# Recognizing a strand edge and its neighbouring helix on an Lrp/AsnC regulator

An exposed β-strand offers backbone hydrogen bonds to almost any sequence that can line up beside it. Recognizing one particular strand means also fitting the surface next to it. On this Lrp/AsnC family transcriptional regulator from Actinomycetes, that surface is a helix bearing aliphatic, hydroxyl and charged side chains, and a 66-residue minibinder must accommodate both.

The target sequence: MTVQGESSAEARTIHRARPEHRSATPGAALDEIDLRLVELLQANSRAANNALADAVGIAPSTCLQRIRRLRETGVITRFTVDVDRRVLGLGLQALIGVRIRAGARHEMSAFMTALATLPGVVQTFFLGGDEDFLVHVAVRDSDAVRDFVLEHLSSHPAVAGTRTSLVLDHSRTAAALA

The starting binder: MELLHELNVIKNGDIRTPQLYFDEEKDEYSLVAKSSYGDPKDLGISKDKKEMRDKFGDEFVKMIDN

The predicted pose of the binder on its target:
Amino acid sequence: MTVQGESSAEARTIHRARPEHRSATPGAALDEIDLRLVELLQANSRAANNALADAVGIAPSTCLQRIRRLRETGVITRFTVDVDRRVLGLGLQALIGVRIRAGARHEMSAFMTALATLPGVVQTFFLGGDEDFLVHVAVRDSDAVRDFVLEHLSSHPAVAGTRTSLVLDHSRTAAALA
Amino acid sequence: MELLHELNVIKNGDIRTPQLYFDEEKDEYSLVAKSSYGDPKDLGISKDKKEMRDKFGDEFVKMIDN
């Protein structure tokens, strides 16, 4: 969530802010201020707009406009929260590798889209190896993982096979921009 | 023989892998338990797909819960 832009931070003009003078800069291209804003928001998505503006040396209204553009162009895909899924009763996680029959590969995109809408699916990945994609699920217990595999994967005619690994631990770090 | 489904489970350093196979020549399903340290154990063979998927599922839950 972006914080409001109405503040009196305009009393301080930060010397480091530079206007974009090149008209040839693509609308999707990121400048150094954009990259810094993304980095700050990755570390704390609840950062106040005035604090963001101060950190990068621009006016608060400009900061709001930049963040809006980053959202509109898809650089910032969404604002969200990480939740301890055990609090939600979803304490068992698994990664399920899926192999698709060679004759059914044209169905992969639609199949993955359908899987992504199912309860318990956290994320999916297309893979470039022996397995065609990976499904990350968070569910209540072992019965639910078994049912997911048998009901939604094993039963699907496009699926050649699956390999299920339990997630024993998981960590996510604040991303640093490359 | 084609591997259809497997579960990788680690309990106290042991890797235990229930695996469901299909043999195209015999039109049979075979459920095996593999250990990192020993020969696989045959847990059953049947032409009945539903029976063998259900048995794999039972083994799946048992390995996770134990």

All structures and effects on binding described here are a prediction model's plausible guesses, and none has been measured.

At the start, binder Leu4, Glu6 and Asn8 pair through their backbones with target Thr162 and Thr164. The binder's helix sets Arg53, Phe60, Val61, Ile64 and Asp65 against the target's helical surface from Ser142 to Ser154. Throughout, residues numbered up to 66 are the binder's, and higher numbers are the target's.

## F60K

With F60K, predicted affinity falls sharply below that of the starting design. Phe60 lies against target Val145, Arg146, Val149 and Thr164, whereas the lysine variant cannot be placed reliably. Burying a charge beside these valines is probably too costly, and the mutation is dropped.

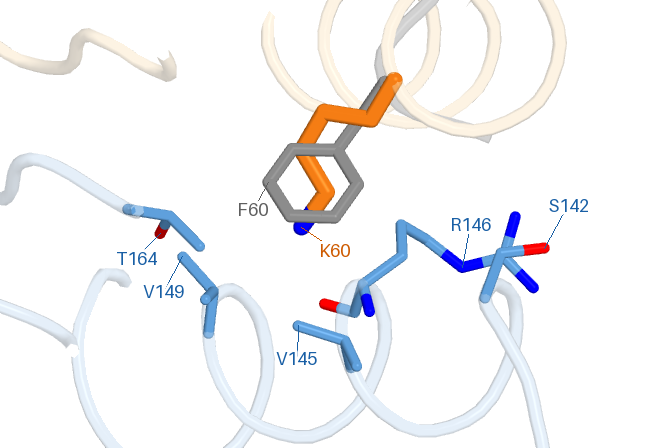
F60K laid onto the earlier design's pose, with the old side chain gray, the new one orange, and target Ser142, Val145, Arg146, Val149 and Thr164 blue. Dashes in these pictures mark polar contacts in a single prediction; a bond that most other predictions lack is treated as absent in the text.

## E6K

E6K is predicted to destabilize the starting complex severely. Besides pairing with the target strand, Glu6 rests against Arg163; with lysine, the model finds no convincing arrangement. Lysine offers the same backbone groups, so repulsion from the arginine is the likelier cause.

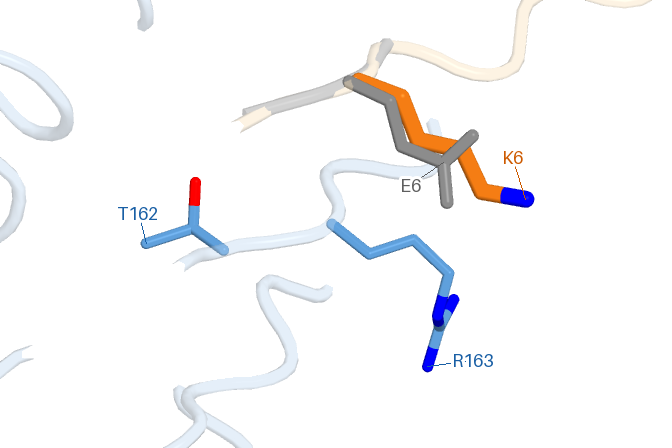
E6K beside target Thr162 and Arg163.

## L4T and I64K

Together, L4T and I64K leave the design far behind the start in the prediction. Leu4 originally pairs with target Thr162, and Ile64 touches Ser142 and Leu166, but the variant's contacts are too uncertain to read. A charge beside Leu166 may be unfavorable, although neither mutation is tested alone.

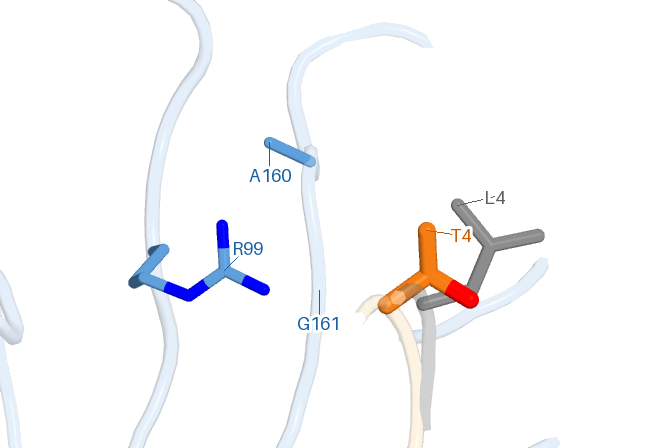
L4T near target Arg99, Ala160 and Gly161.

## F60M

F60M increases predicted affinity and gives the best design so far. Methionine keeps phenylalanine's contacts with target Arg146, Val149 and Thr164 and gives up Val145, which binder Ile64 now reaches, along with Leu92. A flexible nonpolar chain may let the helix settle more closely than a rigid ring does.

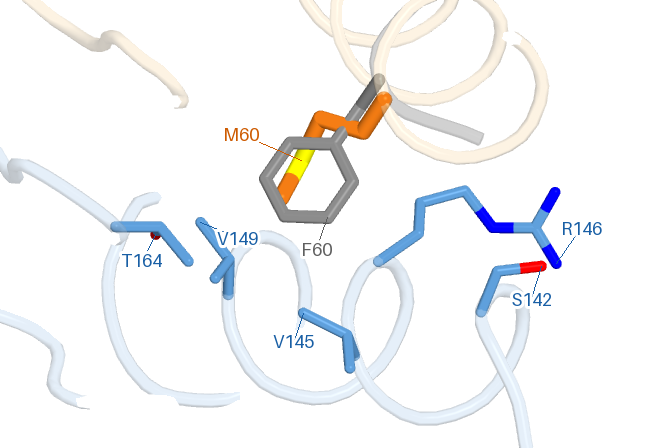
F60M among target Ser142, Val145, Arg146, Val149 and Thr164.

## I10T and R53L

Adding I10T and R53L is predicted to stabilize the complex, and both are carried forward with Met60. Arg53 hydrogen-bonds to target Ser154 and the backbone of Leu150; leucine instead nestles against both residues. Thr10 grazes Leu168, where isoleucine has no lasting contact, and binder Asn8 extends the strand pairing to Leu166. The benefit could come from nonpolar packing, longer pairing or both.

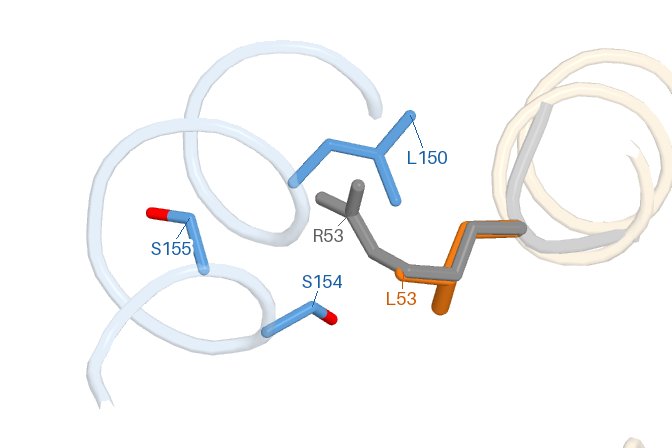
R53L facing target Leu150, Ser154 and Ser155.

## L3A, N8S and L53Q

The design with L3A, N8S and L53Q is expected to be a much weaker binder than the best design so far. Ala3 preserves the backbone hydrogen bond to target Arg99, but Ser8 loses the pairing with Leu166, and Gln53 only brushes Leu150 and Ser154. Binder Leu4 and His5 also lose contacts. A new salt bridge from Glu2 to Arg99 apparently cannot offset this widespread loosening.

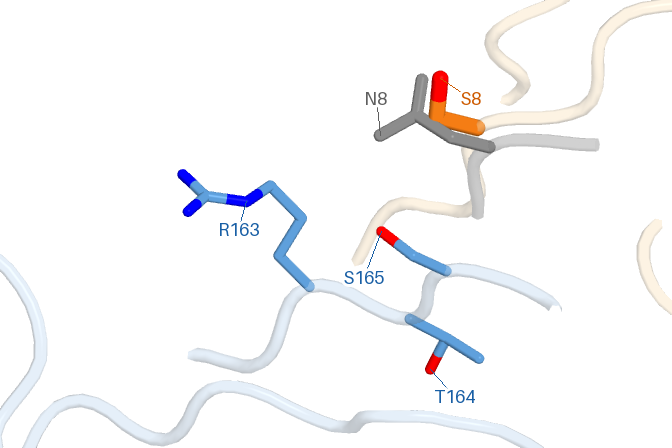
N8S alongside target Arg163, Thr164 and Ser165.

## L53F, I64T and D65N

Combining L53F, I64T and D65N greatly decreases predicted affinity. Phe53 loses target Leu150, and the smaller, more polar Thr64 loses Leu92 and Val145. Asn65 retains the hydrogen bond to Ser142, so suspicion falls mainly on the reduced nonpolar packing along the helix.

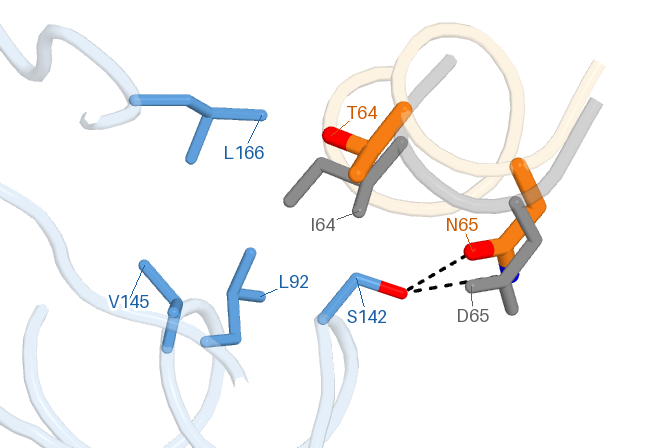
I64T and D65N near target Leu92, Ser142, Val145 and Leu166.

## L3Y, V9Y and D54F

With L3Y, V9Y and D54F, the design comes out behind in the prediction. Tyr3 adds contact with target Arg163, Tyr9 stays on Leu166, and Phe54 meets Leu150 more fully than aspartate does. Salt bridges also form to Arg99 and Arg163, yet binder Asn8 no longer pairs with Leu166. Backbone pairing may matter more here than the added side-chain contacts.

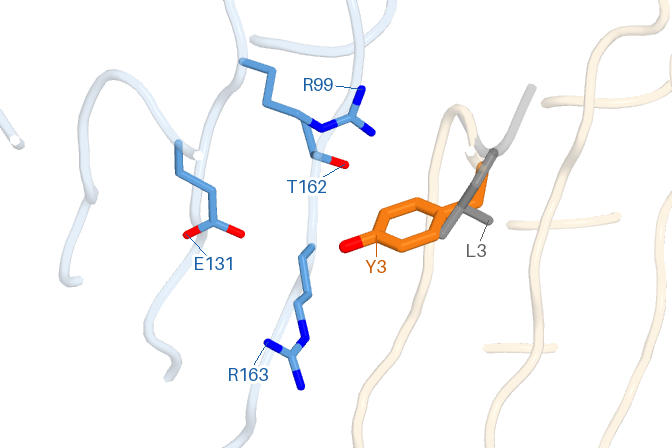
L3Y with target Arg99, Glu131, Thr162 and Arg163.

## T10V, V32T and G38T

T10V, V32T and G38T leave predicted affinity essentially unchanged and are not kept. Valine, with a methyl in place of threonine's hydroxyl, sits more firmly on target Leu168, while binder Met60 loses Arg146. Positions 32 and 38 have no persistent target contact before or after. The changes may be individually minor, or they may cancel.

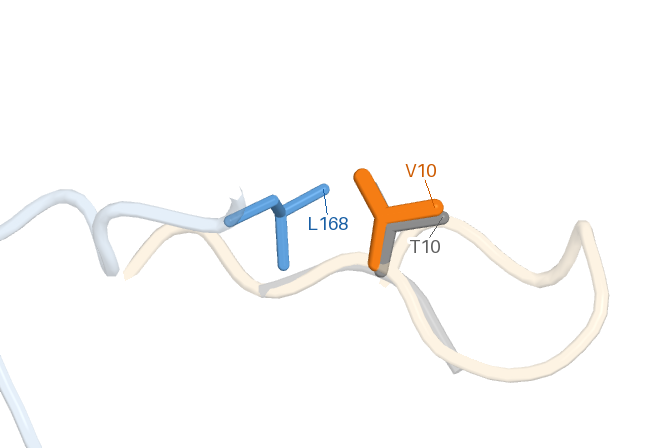
T10V next to target Leu168.

## I64F and D65Q

By the model, I64F and D65Q make the design far less likely to bind. Phe64 retains target Ser142, Val145 and Leu166 but loses Leu92, and Gln65 gives up the hydrogen bond to Ser142. Binder Asp54 gains a salt bridge to Arg146. One or both larger side chains probably fit this corner poorly.

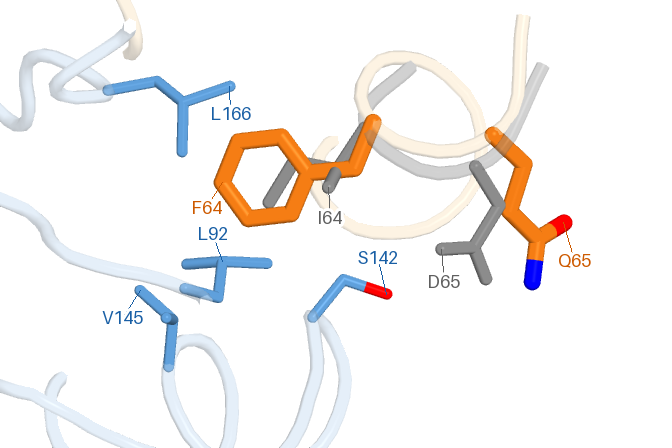
I64F and D65Q beside target Leu92, Ser142, Val145 and Leu166.

## L53F

On its own, L53F decreases predicted affinity. Leucine touches target Leu150 and Ser154, whereas phenylalanine touches only the serine. Binder His5 also loses its hydrogen bond to Ser154, and Met60 its contact with Arg146. Since leucine and phenylalanine are both hydrophobic, the preference is probably one of shape.

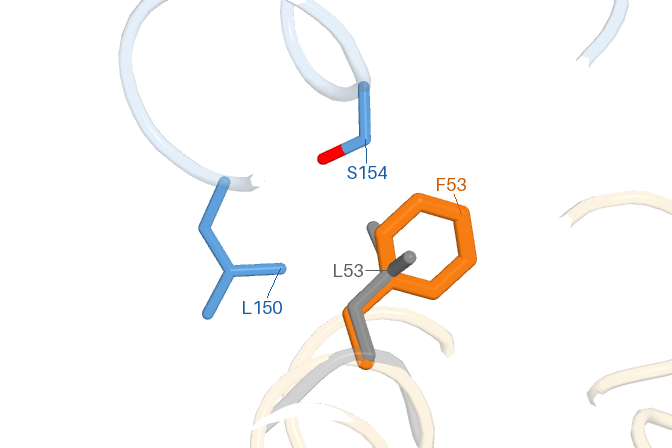
L53F opposite target Leu150 and Ser154.

## L4R, M60W and D65H

L4R, M60W and D65H together are predicted to destabilize the complex greatly. The original residues supply backbone bonds to target Arg99 and Thr162, packing against Arg146 and Thr164, and a hydrogen bond to Ser142, respectively. The variant has no dependable modelled position. Tryptophan may be too bulky where methionine already outperforms phenylalanine, but the other mutations could contribute.

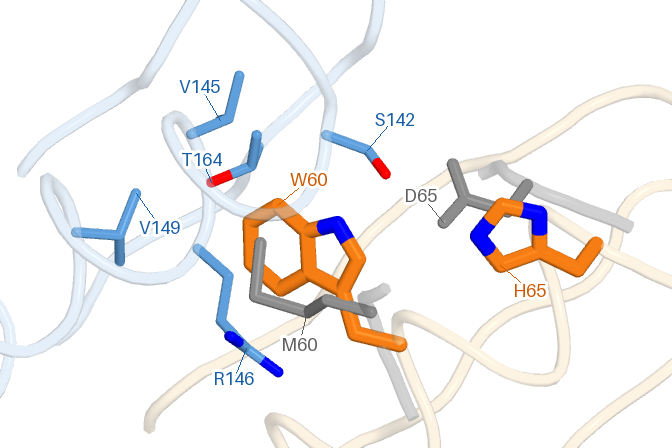
M60W and D65H with target Ser142, Val145, Arg146, Val149 and Thr164.

## E6N, L53F and V61I

A much weaker binder is expected from E6N, L53F and V61I. Asn6 keeps the strand pairing and contact with target Arg163, Ile61 keeps Ser142, Asp143 and Arg146, and Phe53 again loses Leu150. The contacts do not explain why the setback exceeds that of L53F alone. Removing a negative charge near Arg163 and crowding position 61 are both possible causes.

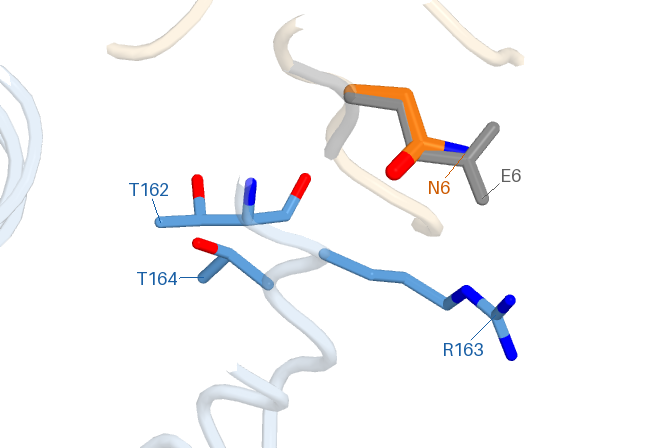
E6N against target Thr162, Arg163 and Thr164.

## V9T, P18A and P40A

The design with V9T, P18A and P40A comes out ahead in the prediction and becomes the best design so far. Thr9 touches target Leu166 as valine does, and positions 18 and 40 remain without regular target contact. Binder His5 loses its hydrogen bond to Ser154, and Leu53 no longer touches that serine, so the contacts do not explain the gain. Replacing prolines restores backbone NH groups and might help the binder's own fold.

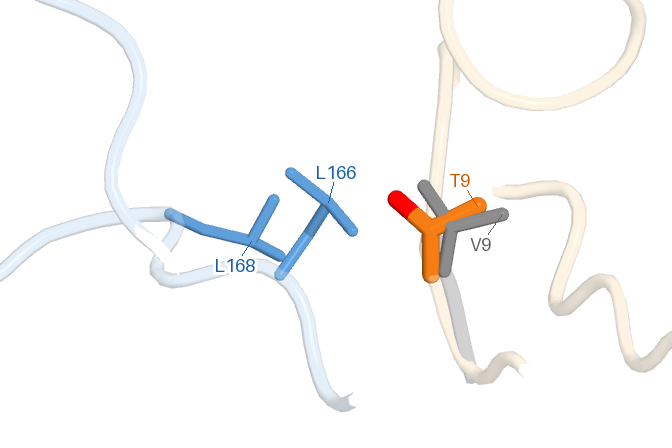
V9T near target Leu166 and Leu168.

## H5L

H5L lowers predicted affinity and is not kept. Leucine still meets target Ser154 and Thr162, but loses histidine's contact with Gly161 and hydrogen bond to Thr162. Binder Leu4 also loses its bond to Arg99, and Leu53 its contact with Leu150. The polar ring may help align this end of the interface.

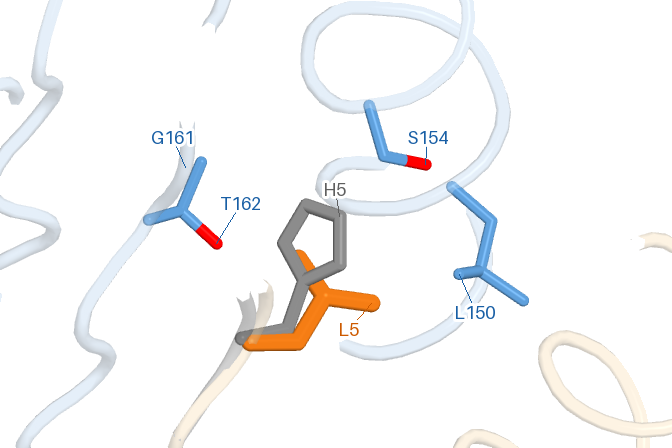
H5L among target Leu150, Ser154, Gly161 and Thr162.

## The resulting binder

The best design overall carries V9T, I10T, P18A, P40A, R53L and F60M. It is expected to bind far more strongly than the start, and its confidently modelled interface includes a salt bridge from binder Asp58 to target Arg146.

Its sequence: MELLHELNTTKNGDIRTAQLYFDEEKDEYSLVAKSSYGDAKDLGISKDKKEMLDKFGDEMVKMIDN

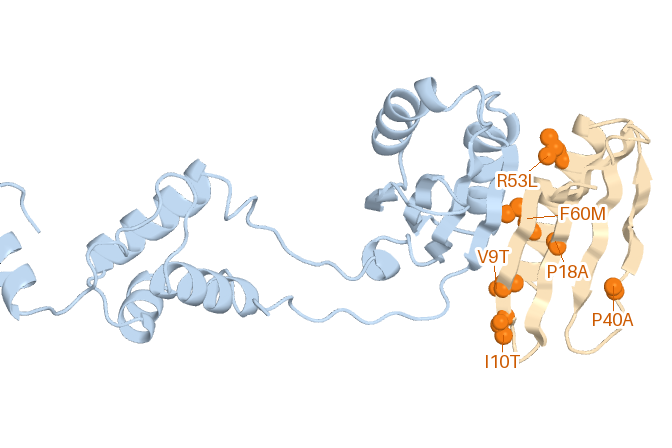
The whole final complex, with the target pale blue, the binder pale orange and side chains that differ from the start as orange spheres.

## What this target wants

The predictions favor a binder strand whose residues 3 to 8 make backbone hydrogen bonds with target Arg99, Thr162, Thr164 and Leu166. Side chains matter even within this pairing: hydrogen-bonding histidine is preferred to leucine at position 5, and glutamate to lysine at position 6, beside Arg163.

On the binder's helix, they favor medium-sized nonpolar side chains, most clearly methionine at 60 and leucine at 53, the latter against target Leu150. Val61, Ile64 reaching Leu92 and Leu166, and Asp65 bonding to Ser142 complete the face, although these positions change only in combinations.

The clearest things to avoid are lysine at 6 or 60 and phenylalanine at 53. With less certainty, the predictions also disfavor tryptophan at 60, polar or aromatic residues at 64, and extra contacts gained at the expense of strand pairing.